Scientist: The target is a PrcB C-terminal domain-containing protein from Tissierellia: MPEKTIPFKIKTVEQDYSPRAEGIVLEGLDDSIEISITKEFPTPGYDMKIKEIIEKDKGEFEIILSIIPPREGSILLQVITYKTILIEVDRYHLGNGPYTFNYKIDNL

The starting minibinder is: NRHRRIPASPEVAARLAEHLRRRGLEGPLEAAAYRLDDDGDDEYRLQATLHTPSGTIFGPSGRVRARSRAELERELLRFGIEFIDAVARQ

In silico complex, binder last:
Amino acid sequence: MPEKTIPFKIKTVEQDYSPRAEGIVLEGLDDSIEISITKEFPTPGYDMKIKEIIEKDKGEFEIILSIIPPREGSILLQVITYKTILIEVDRYHLGNGPYTFNYKIDNL
Amino acid sequence: NRHRRIPASPEVAARLAEHLRRRGLEGPLEAAAYRLDDDGDDEYRLQATLHTPSGTIFGPSGRVRARSRAELERELLRFGIEFIDAVARQ
């Protein structure tokens, strides 16, 4: 059976050179949930995108990340970087809760 | 808003951790209130997050009015217990 995809909006995409904790952080608003995902990278040349959010089972959601490495031959600073994507998901797409969130890296 | 975040006191956090353990769930649990009002209405959004090996669990938010820190702590404890019980029923 095809898995259900969940609509979301990108609010911000940030890159930082100061350490940030990796992983998922959630904050509830009245009608939506804000979800941020932070990942550490060895150089600034990586790109990270949220491809889709899939409901794998009732109340269980998987955020699919796409990580794009720097182009071969790029001249990059050897500086550890942190990328954070903040998204918003309307609560009515999620059901009543509680909700479980994971992420998965999709190397396509 | 992260700058308005009021985490559960150590006492409330300990009571929630004990309740979590009784329900056979793994932690850690984070519970916090977020101040909503700039108008002196003393209104708060309550939230809880349970970090487990199988995923990060988040629930519906609570909304309460509390006129003292003691009242807020009681409301946050009640909310946290309700969240834990809801997770356990899944």
């Amino acid at each position: 059976m095809p898995e259900k995809t969940i609509p979301f909006k990108i609010k911000t995409v940030e890159q930082d050179y100061s350490p940030r904790a990796e992983g998922i952080v959630l904050e509830g608003l009245d009608d939506s949930i804000e979800i941020s995902i932070t990942k550490e990278f060895p150089t600034p040349g990586y790109d990270m995108k949220i491809k889709e959010i899939i409901e794998k089972d009732k109340g269980e959601f998987e955020i699919i990340l796409s990580i794009i490495p720097p182009r071969e031959g790029s001249i990059l600073l050897q500086v550890i970087t942190y990328k954070t994507i903040l998204i918003e998901v309307d609560r009515y797409h999620l059901g009543n809760g509680p909700y479980t969130f994971n992420y998965k890296i999709d190397n396509l | 808003n992260r700058h308005r975040r009021i985490p559960a006191s150590p006492e409330v956090a300990a009571r929630l951790a004990e309740h979590l353990r009784r329900r056979g769930l793994e932690g850690p649990l984070e519970a916090a209130a977020y101040r909503l009002d700039d108008d002196g209405d003393d209104e708060y959004r309550l939230q809880a997050t349970l970090h487990t090996p199988s995923g990060t669990i988040f629930g519906p938010s609570g909304r309460v009015r509390a006129r003292s820190r003691a009242e807020l702590e009681r409301e946050l404890l009640r909310f946290g217990i309700e969240f834990i019980d809801a997770v356990a029923r899944q």

All structures and binding changes here are computational predictions, unconfirmed by measurement.

Give a verdict on the binder mutations R45H, Q47K and S61Y together: tighter, looser, or the same binding?

Colleague: Far looser, by prediction. In the starting design, R45 forms a salt bridge with target D30, Q47 hydrogen-bonds to the backbone of target G28, and S61 hydrogen-bonds to target R91. The candidate has no reliable docked position. A mostly neutral histidine probably gives up the salt bridge, though any of the three mutations could contribute.

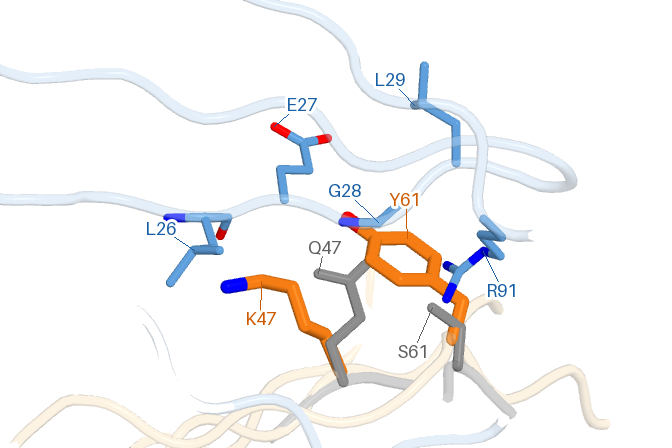
S61Y and Q47K overlaid on the earlier pose near target E27, G28 and R91, with old side chains gray, new ones orange and target residues blue. In every panel, a dashed line is a polar contact in that particular model; the text follows the consensus of the predictions, so the two can differ.

Scientist: Is it correct to say that I57V with F58H outperforms the starting design?

Colleague: No, it is predicted to underperform badly. Valine rests against target T100 as isoleucine does. Histidine keeps the backbone hydrogen bond to target Y99 and still meets target L26 and I33, but loses phenylalanine's contacts with E27 and G28. A smaller, polar ring on that partly greasy patch seems the likelier cause.

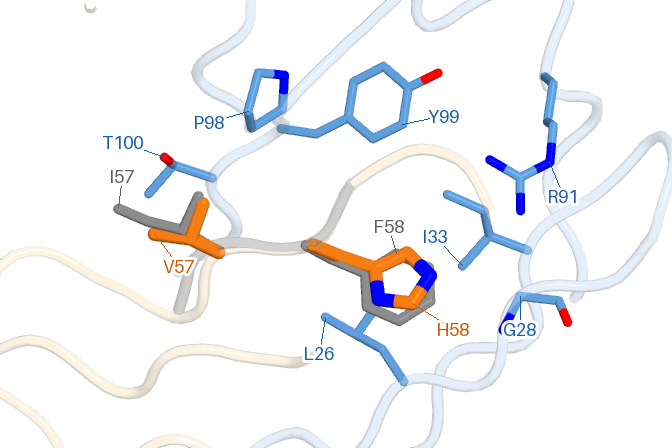
F58H and I57V beside target L26, I33, Y99 and T100.

Scientist: Does the V87Y candidate retain less affinity than the starting design?

Colleague: Yes, far less in the model. V87, on the binder's second helix, sits against target P98, whereas tyrosine finds no lasting contact. Binder F58 gains packing against target Y99, but two contacts with target E27 and the hydrogen bond to target R91 disappear. The large ring may not fit, shifting the binder.

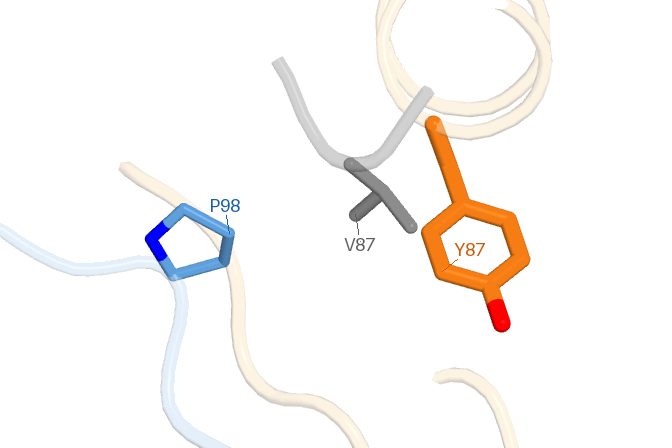
V87Y beside target P98.

Scientist: What is the expected binding outcome of F83D?

Colleague: Likely much impaired. F83, on the same helix, only grazes target P98, yet with aspartate the binder cannot be placed with confidence. So slight a contact hardly explains that. Perhaps a charge in place of the aromatic ring disturbs the binder's own packing.

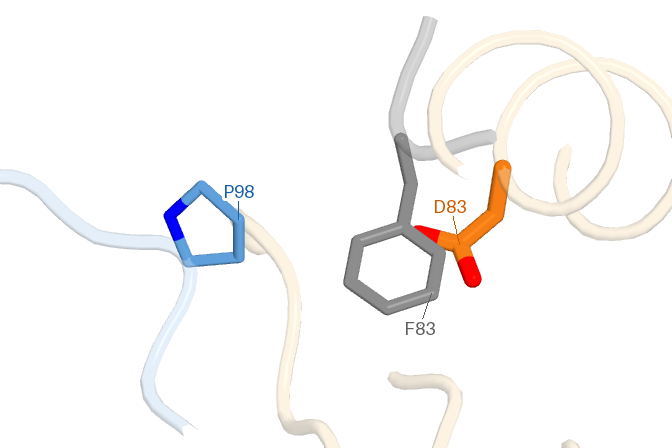
F83D beside target P98.

Scientist: What does T56V do to the binder's affinity?

Colleague: It raises the predicted affinity, making this the best design so far. Both residues, on the binder's fourth strand, touch target L26 and pair with the backbone of target F101. Valine swaps a hydroxyl for a methyl and also reaches target I24, so it plausibly suits these hydrophobic neighbors better. Binder T49 gains a contact with target L26, while F58 loses one with target E27. V56 is carried forward.

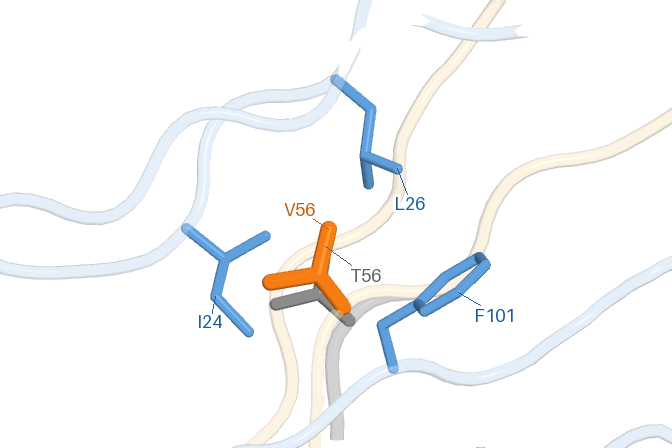
T56V with target I24, L26 and F101.

Scientist: On that new background, is P60T with Q90Y tighter, looser, or the same?

Colleague: Much looser, the prediction says. Binder P60 lies against target G97, and Q90 both touches target P98 and hydrogen-bonds to its backbone. No dependable binding arrangement emerges for the candidate. Losing proline's rigidity or glutamine's amide could matter, but their effects cannot be separated.

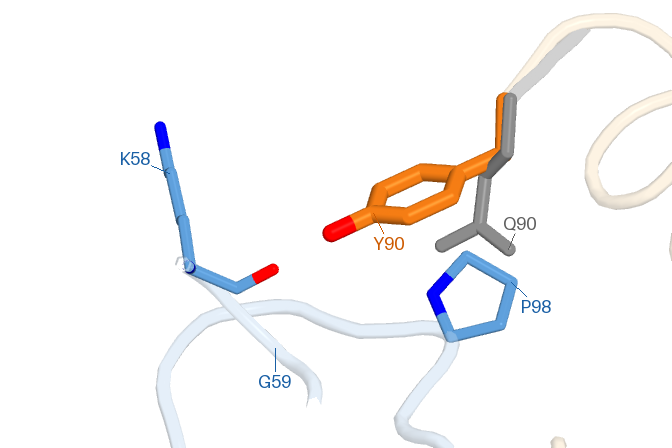
Q90Y overlaid on the earlier pose near target K58, G59 and P98.

Scientist: Does V56T with F58H outperform the best design so far?

Colleague: No, its computed binding is far poorer, and its placement is uncertain. Binder V56 covers target I24 and L26, and F58 covers target L26, G28, I33 and Y99. Both mutations make this face more polar, which probably suits those largely hydrophobic residues poorly.

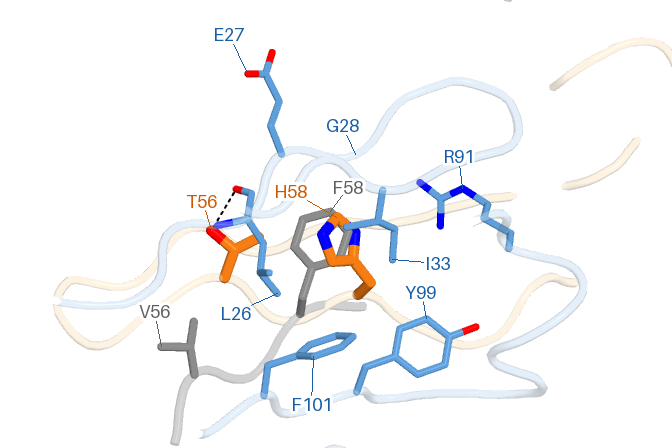
F58H and V56T near target L26, I33, Y99 and F101.

Scientist: Does a candidate with Q47W, H51A and F58H retain less affinity?

Colleague: Yes, it is expected to retain much less. It gives up the amide that bonds to target G28, a glancing histidine contact with target I24, and the phenyl ring over target L26 and I33. Where the new side chains settle is unclear. Three candidates containing F58H now fare badly, which casts suspicion on it without isolating it.

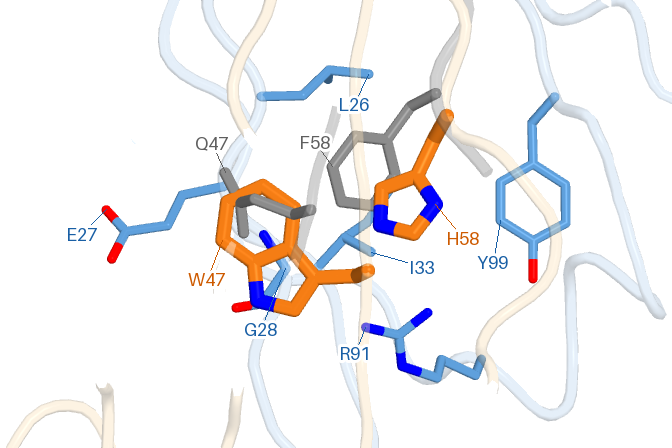
F58H and Q47W near target L26, E27, G28 and I33.

Scientist: Report the expected outcome of V56T, G59A and P60Q.

Colleague: Likely far weaker binding, with no trustworthy pose. All three lie on the binder's fourth strand, where V56 meets target I24 and L26, G59 skims target R91 and P98, and P60 meets target G97. Besides undoing the helpful valine, the candidate replaces a glycine and proline whose unusual backbone preferences may shape this strand.

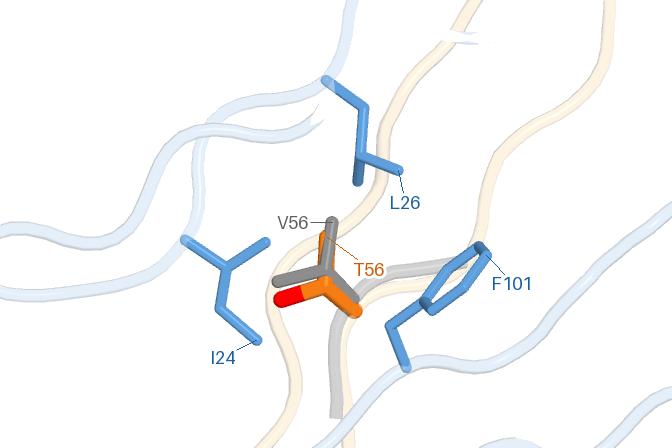
V56T with target I24, L26 and F101.

Scientist: What do N1R, P60S and S61E do to affinity?

Colleague: They lower it sharply in the prediction. Beforehand, binder N1 hydrogen-bonds to target E27, P60 touches target G97, and S61 hydrogen-bonds to target R91. Arginine near E27 and glutamate near R91 look complementary on paper, but no convincing complex results. Any attraction may be outweighed by a change in the strand's shape.

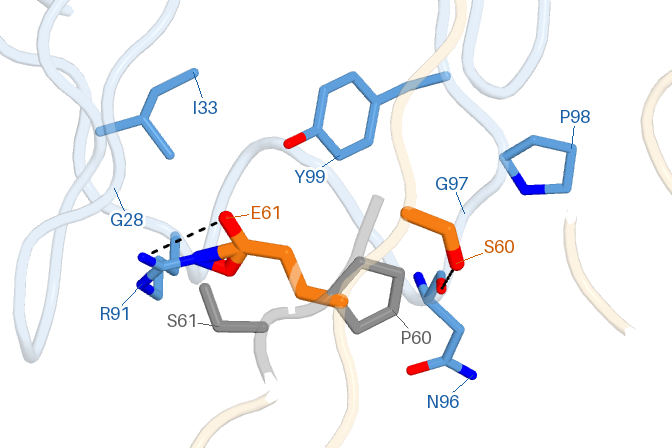
S61E and P60S near target R91, N96, G97 and Y99.

Scientist: Give a verdict on R63V with A86G: tighter, looser, or the same?

Colleague: Far looser, as modelled. Binder R63 only brushes target D30 in this background, and A86 rests on target P98. Neither replacement holds a contact, and binder V87 and Q90 also let go of P98. Glycine removes a methyl and tends to destabilize helices, so the helix end may loosen.

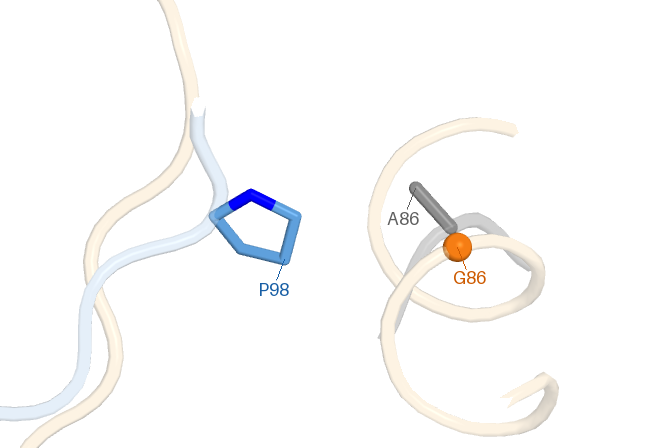
A86G beside target P98.

Scientist: Is it correct that F58Y with Q90V outperforms the best design so far?

Colleague: No, it is predicted to underperform. Tyrosine keeps phenylalanine's contacts and adds a hydrogen bond to target R91. Valine, however, loses glutamine's packing and hydrogen bond at target P98, and binder T49 leaves target L26. Those losses may outweigh the new bond, though tyrosine's own effect is unknown.

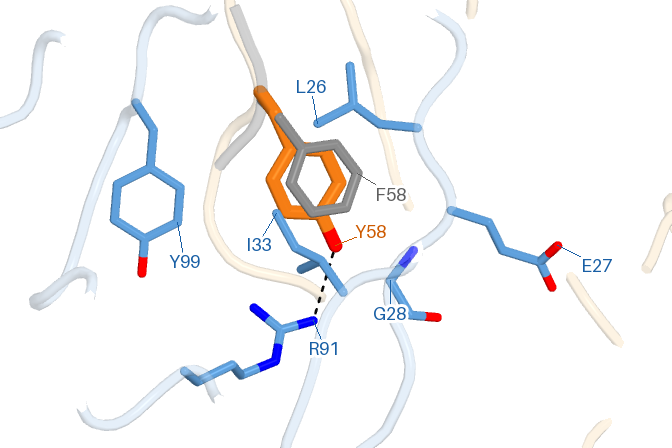
F58Y among target L26, I33, R91 and Y99.

Scientist: Does Y34L with S54K retain less affinity?

Colleague: No, it is predicted to hold more, and both mutations join V56 in the best design so far. Leucine, on the binder's second strand, touches target E27 as tyrosine does. Lysine, in a loop, keeps serine's backbone hydrogen bond to target N102. The unchanged contacts don't explain the gain, although a positive charge might suit nearby target E60.

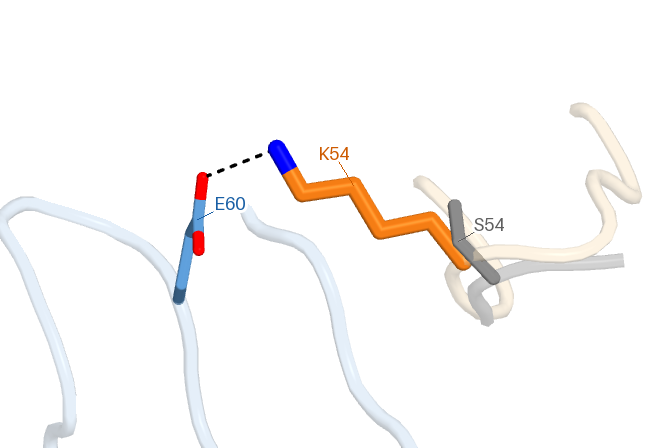
S54K near target E60.

Scientist: From there, what outcome is expected for Q47Y with K54N?

Colleague: Likely impaired binding. Binder Q47 now hydrogen-bonds to the backbones of target L26 and G28, whereas tyrosine merely lies against E27 and G28. Neighboring contacts shift, with binder R45 moving its hydrogen bond from target G28 to D30. Asparagine keeps the bond to target N102 but drops the charge. The lost glutamine bonds are a plausible cause.

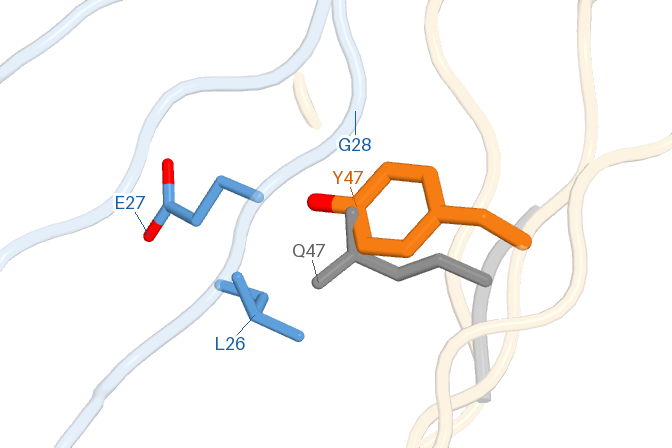
Q47Y beside target L26, E27 and G28.

Scientist: What do V56W, P60K and R63Y do to affinity?

Colleague: They greatly lower the computed affinity and leave the docking unresolved. Binder V56 fits against target L26, P60 lightly meets target R91 and N96, and R63 forms a salt bridge with target D30. Tyrosine cannot supply that charge, tryptophan may crowd the paired strands, and lysine may repel R91.

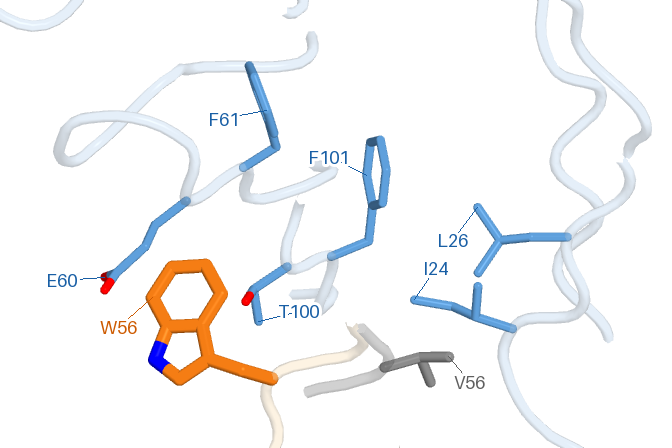
V56W overlaid on the earlier pose near target I24, L26 and F101.

Scientist: Are R4E, I57V and S61G together tighter, looser, or the same?

Colleague: Tighter, by prediction, and all three are carried forward. Binder position 4 has no stable target contact either way, and valine preserves the contact with target T100. Glycine gives up serine's hydrogen bond to target R91, but binder P60 now nestles against target R91 and Y99. Binder R45 gains packing against target G28, while Q90 loses its packing against target P98. Glycine may let the strand settle closer, though no single mutation can take the credit. I57V's presence here also points toward F58H as the problem in their earlier pairing.

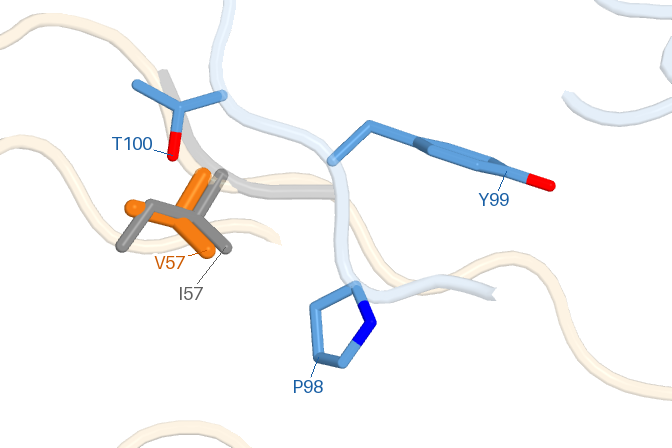
I57V with target P98, Y99 and T100.

Scientist: Does F58E with R63Q outperform that design?

Colleague: No, its predicted binding falls far short. Glutamate forms a salt bridge with target R91 and keeps the backbone pairing, but of phenylalanine's packing across target L26, E27, G28 and I33, only L26 remains. Glutamine loses the salt bridge to target D30, and binder R45 and Q47 each lose a hydrogen bond. One new charge pair apparently cannot repay all that.

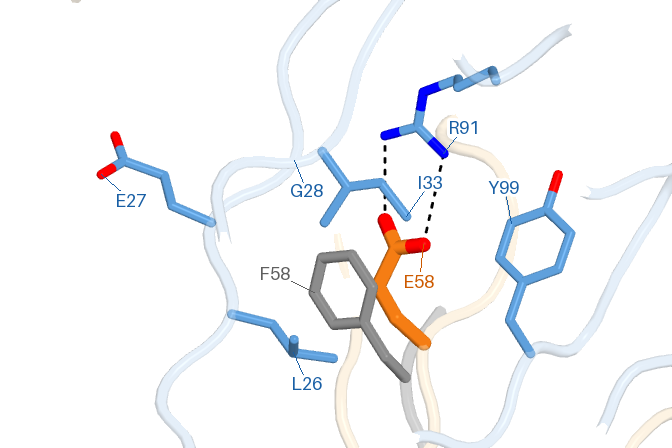
F58E among target L26, I33, R91 and Y99.

Scientist: Does F83W retain less affinity than the best design so far?

Colleague: Yes, less in the model. Binder F83 now sits against target P98, and tryptophan fails to maintain that contact. Some packing appears elsewhere, but binder R45 and Q47 lose hydrogen bonds to target G28 and L26, respectively. Since aspartate also fares poorly here, the position seems to need both phenylalanine's size and its hydrophobicity.

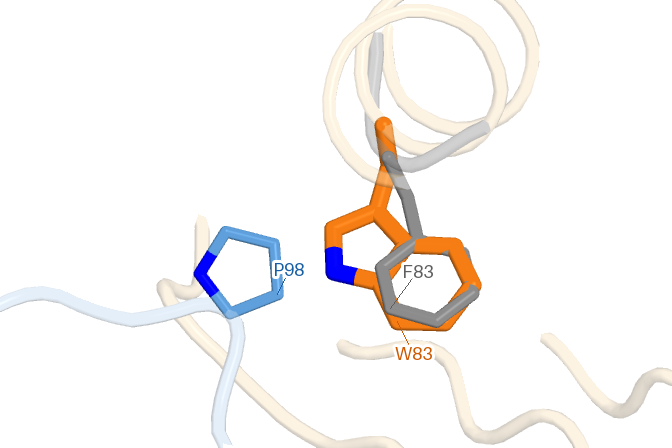
F83W beside target P98.

Scientist: Report the expected outcome of R45W, Q47D and F58L.

Colleague: Likely severely impaired binding. Tryptophan touches target L29 and D30 but cannot form arginine's salt bridge. Aspartate keeps the hydrogen bond to target G28 and loses the one to L26. Leucine meets target I33 and Y99 but no longer covers L26, E27 or G28. Binder P60 also loses its packing. New salt bridges from binder R2 and R5 to target E34 and E27 appear not to compensate.

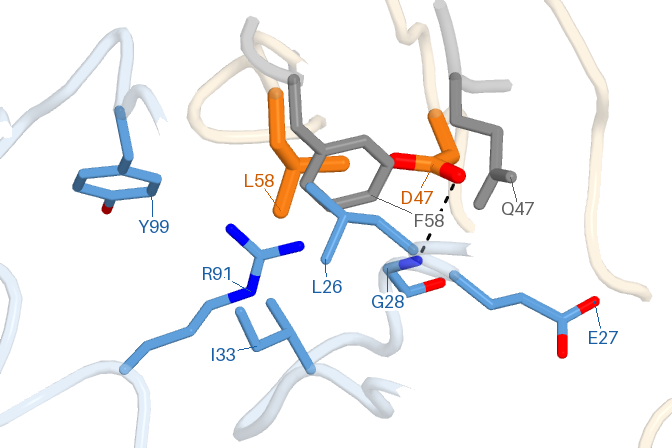
F58L and Q47D near target L26, G28, I33 and Y99.

Scientist: Which design comes out best overall?

Colleague: The one carrying R4E, Y34L, S54K, T56V, I57V and S61G. It is predicted to bind far better than the starting design, with a confidently modelled interface. Its sequence is: NRHERIPASPEVAARLAEHLRRRGLEGPLEAAALRLDDDGDDEYRLQATLHTPKGVVFGPGGRVRARSRAELERELLRFGIEFIDAVARQ

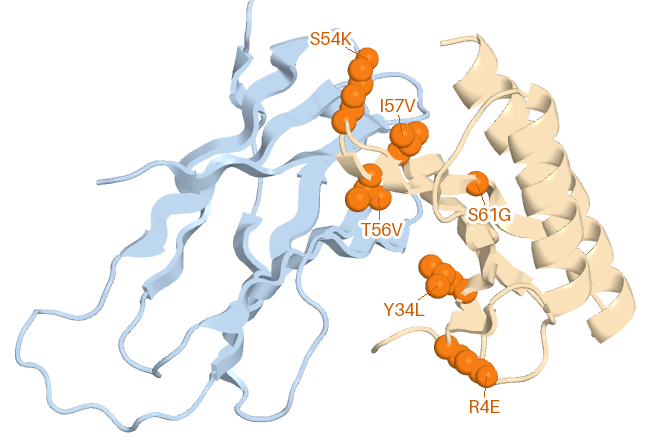
The final complex, with the target pale blue, the binder pale orange and side chains that differ from the start as orange spheres.

Scientist: What does this target want from a binder?

Colleague: The predictions favor a binder strand that pairs with the backbone of target Y99 and F101. It carries compact, nonpolar valine at 56 against target L26, phenylalanine at 58 across target L26 to G28 and I33, and proline at 60 against target R91 and Y99. Valine at 57 and glycine at 61 fit alongside.

They also favor glutamine at binder position 47 to bond with the backbone of target L26 and G28, and arginines at 45 and 63 to pair with target D30. Around target P98, they prefer the binder's nonpolar F83, A86 and V87, with Q90 supplying a hydrogen bond.

The clearest things to avoid are aspartate or tryptophan at binder position 83 and tyrosine at 87, each unfavorable alone. Polar residues at 58, replacing P60, and giving up Q47 or the two arginines also look unfavorable, though that evidence comes only from combined mutations.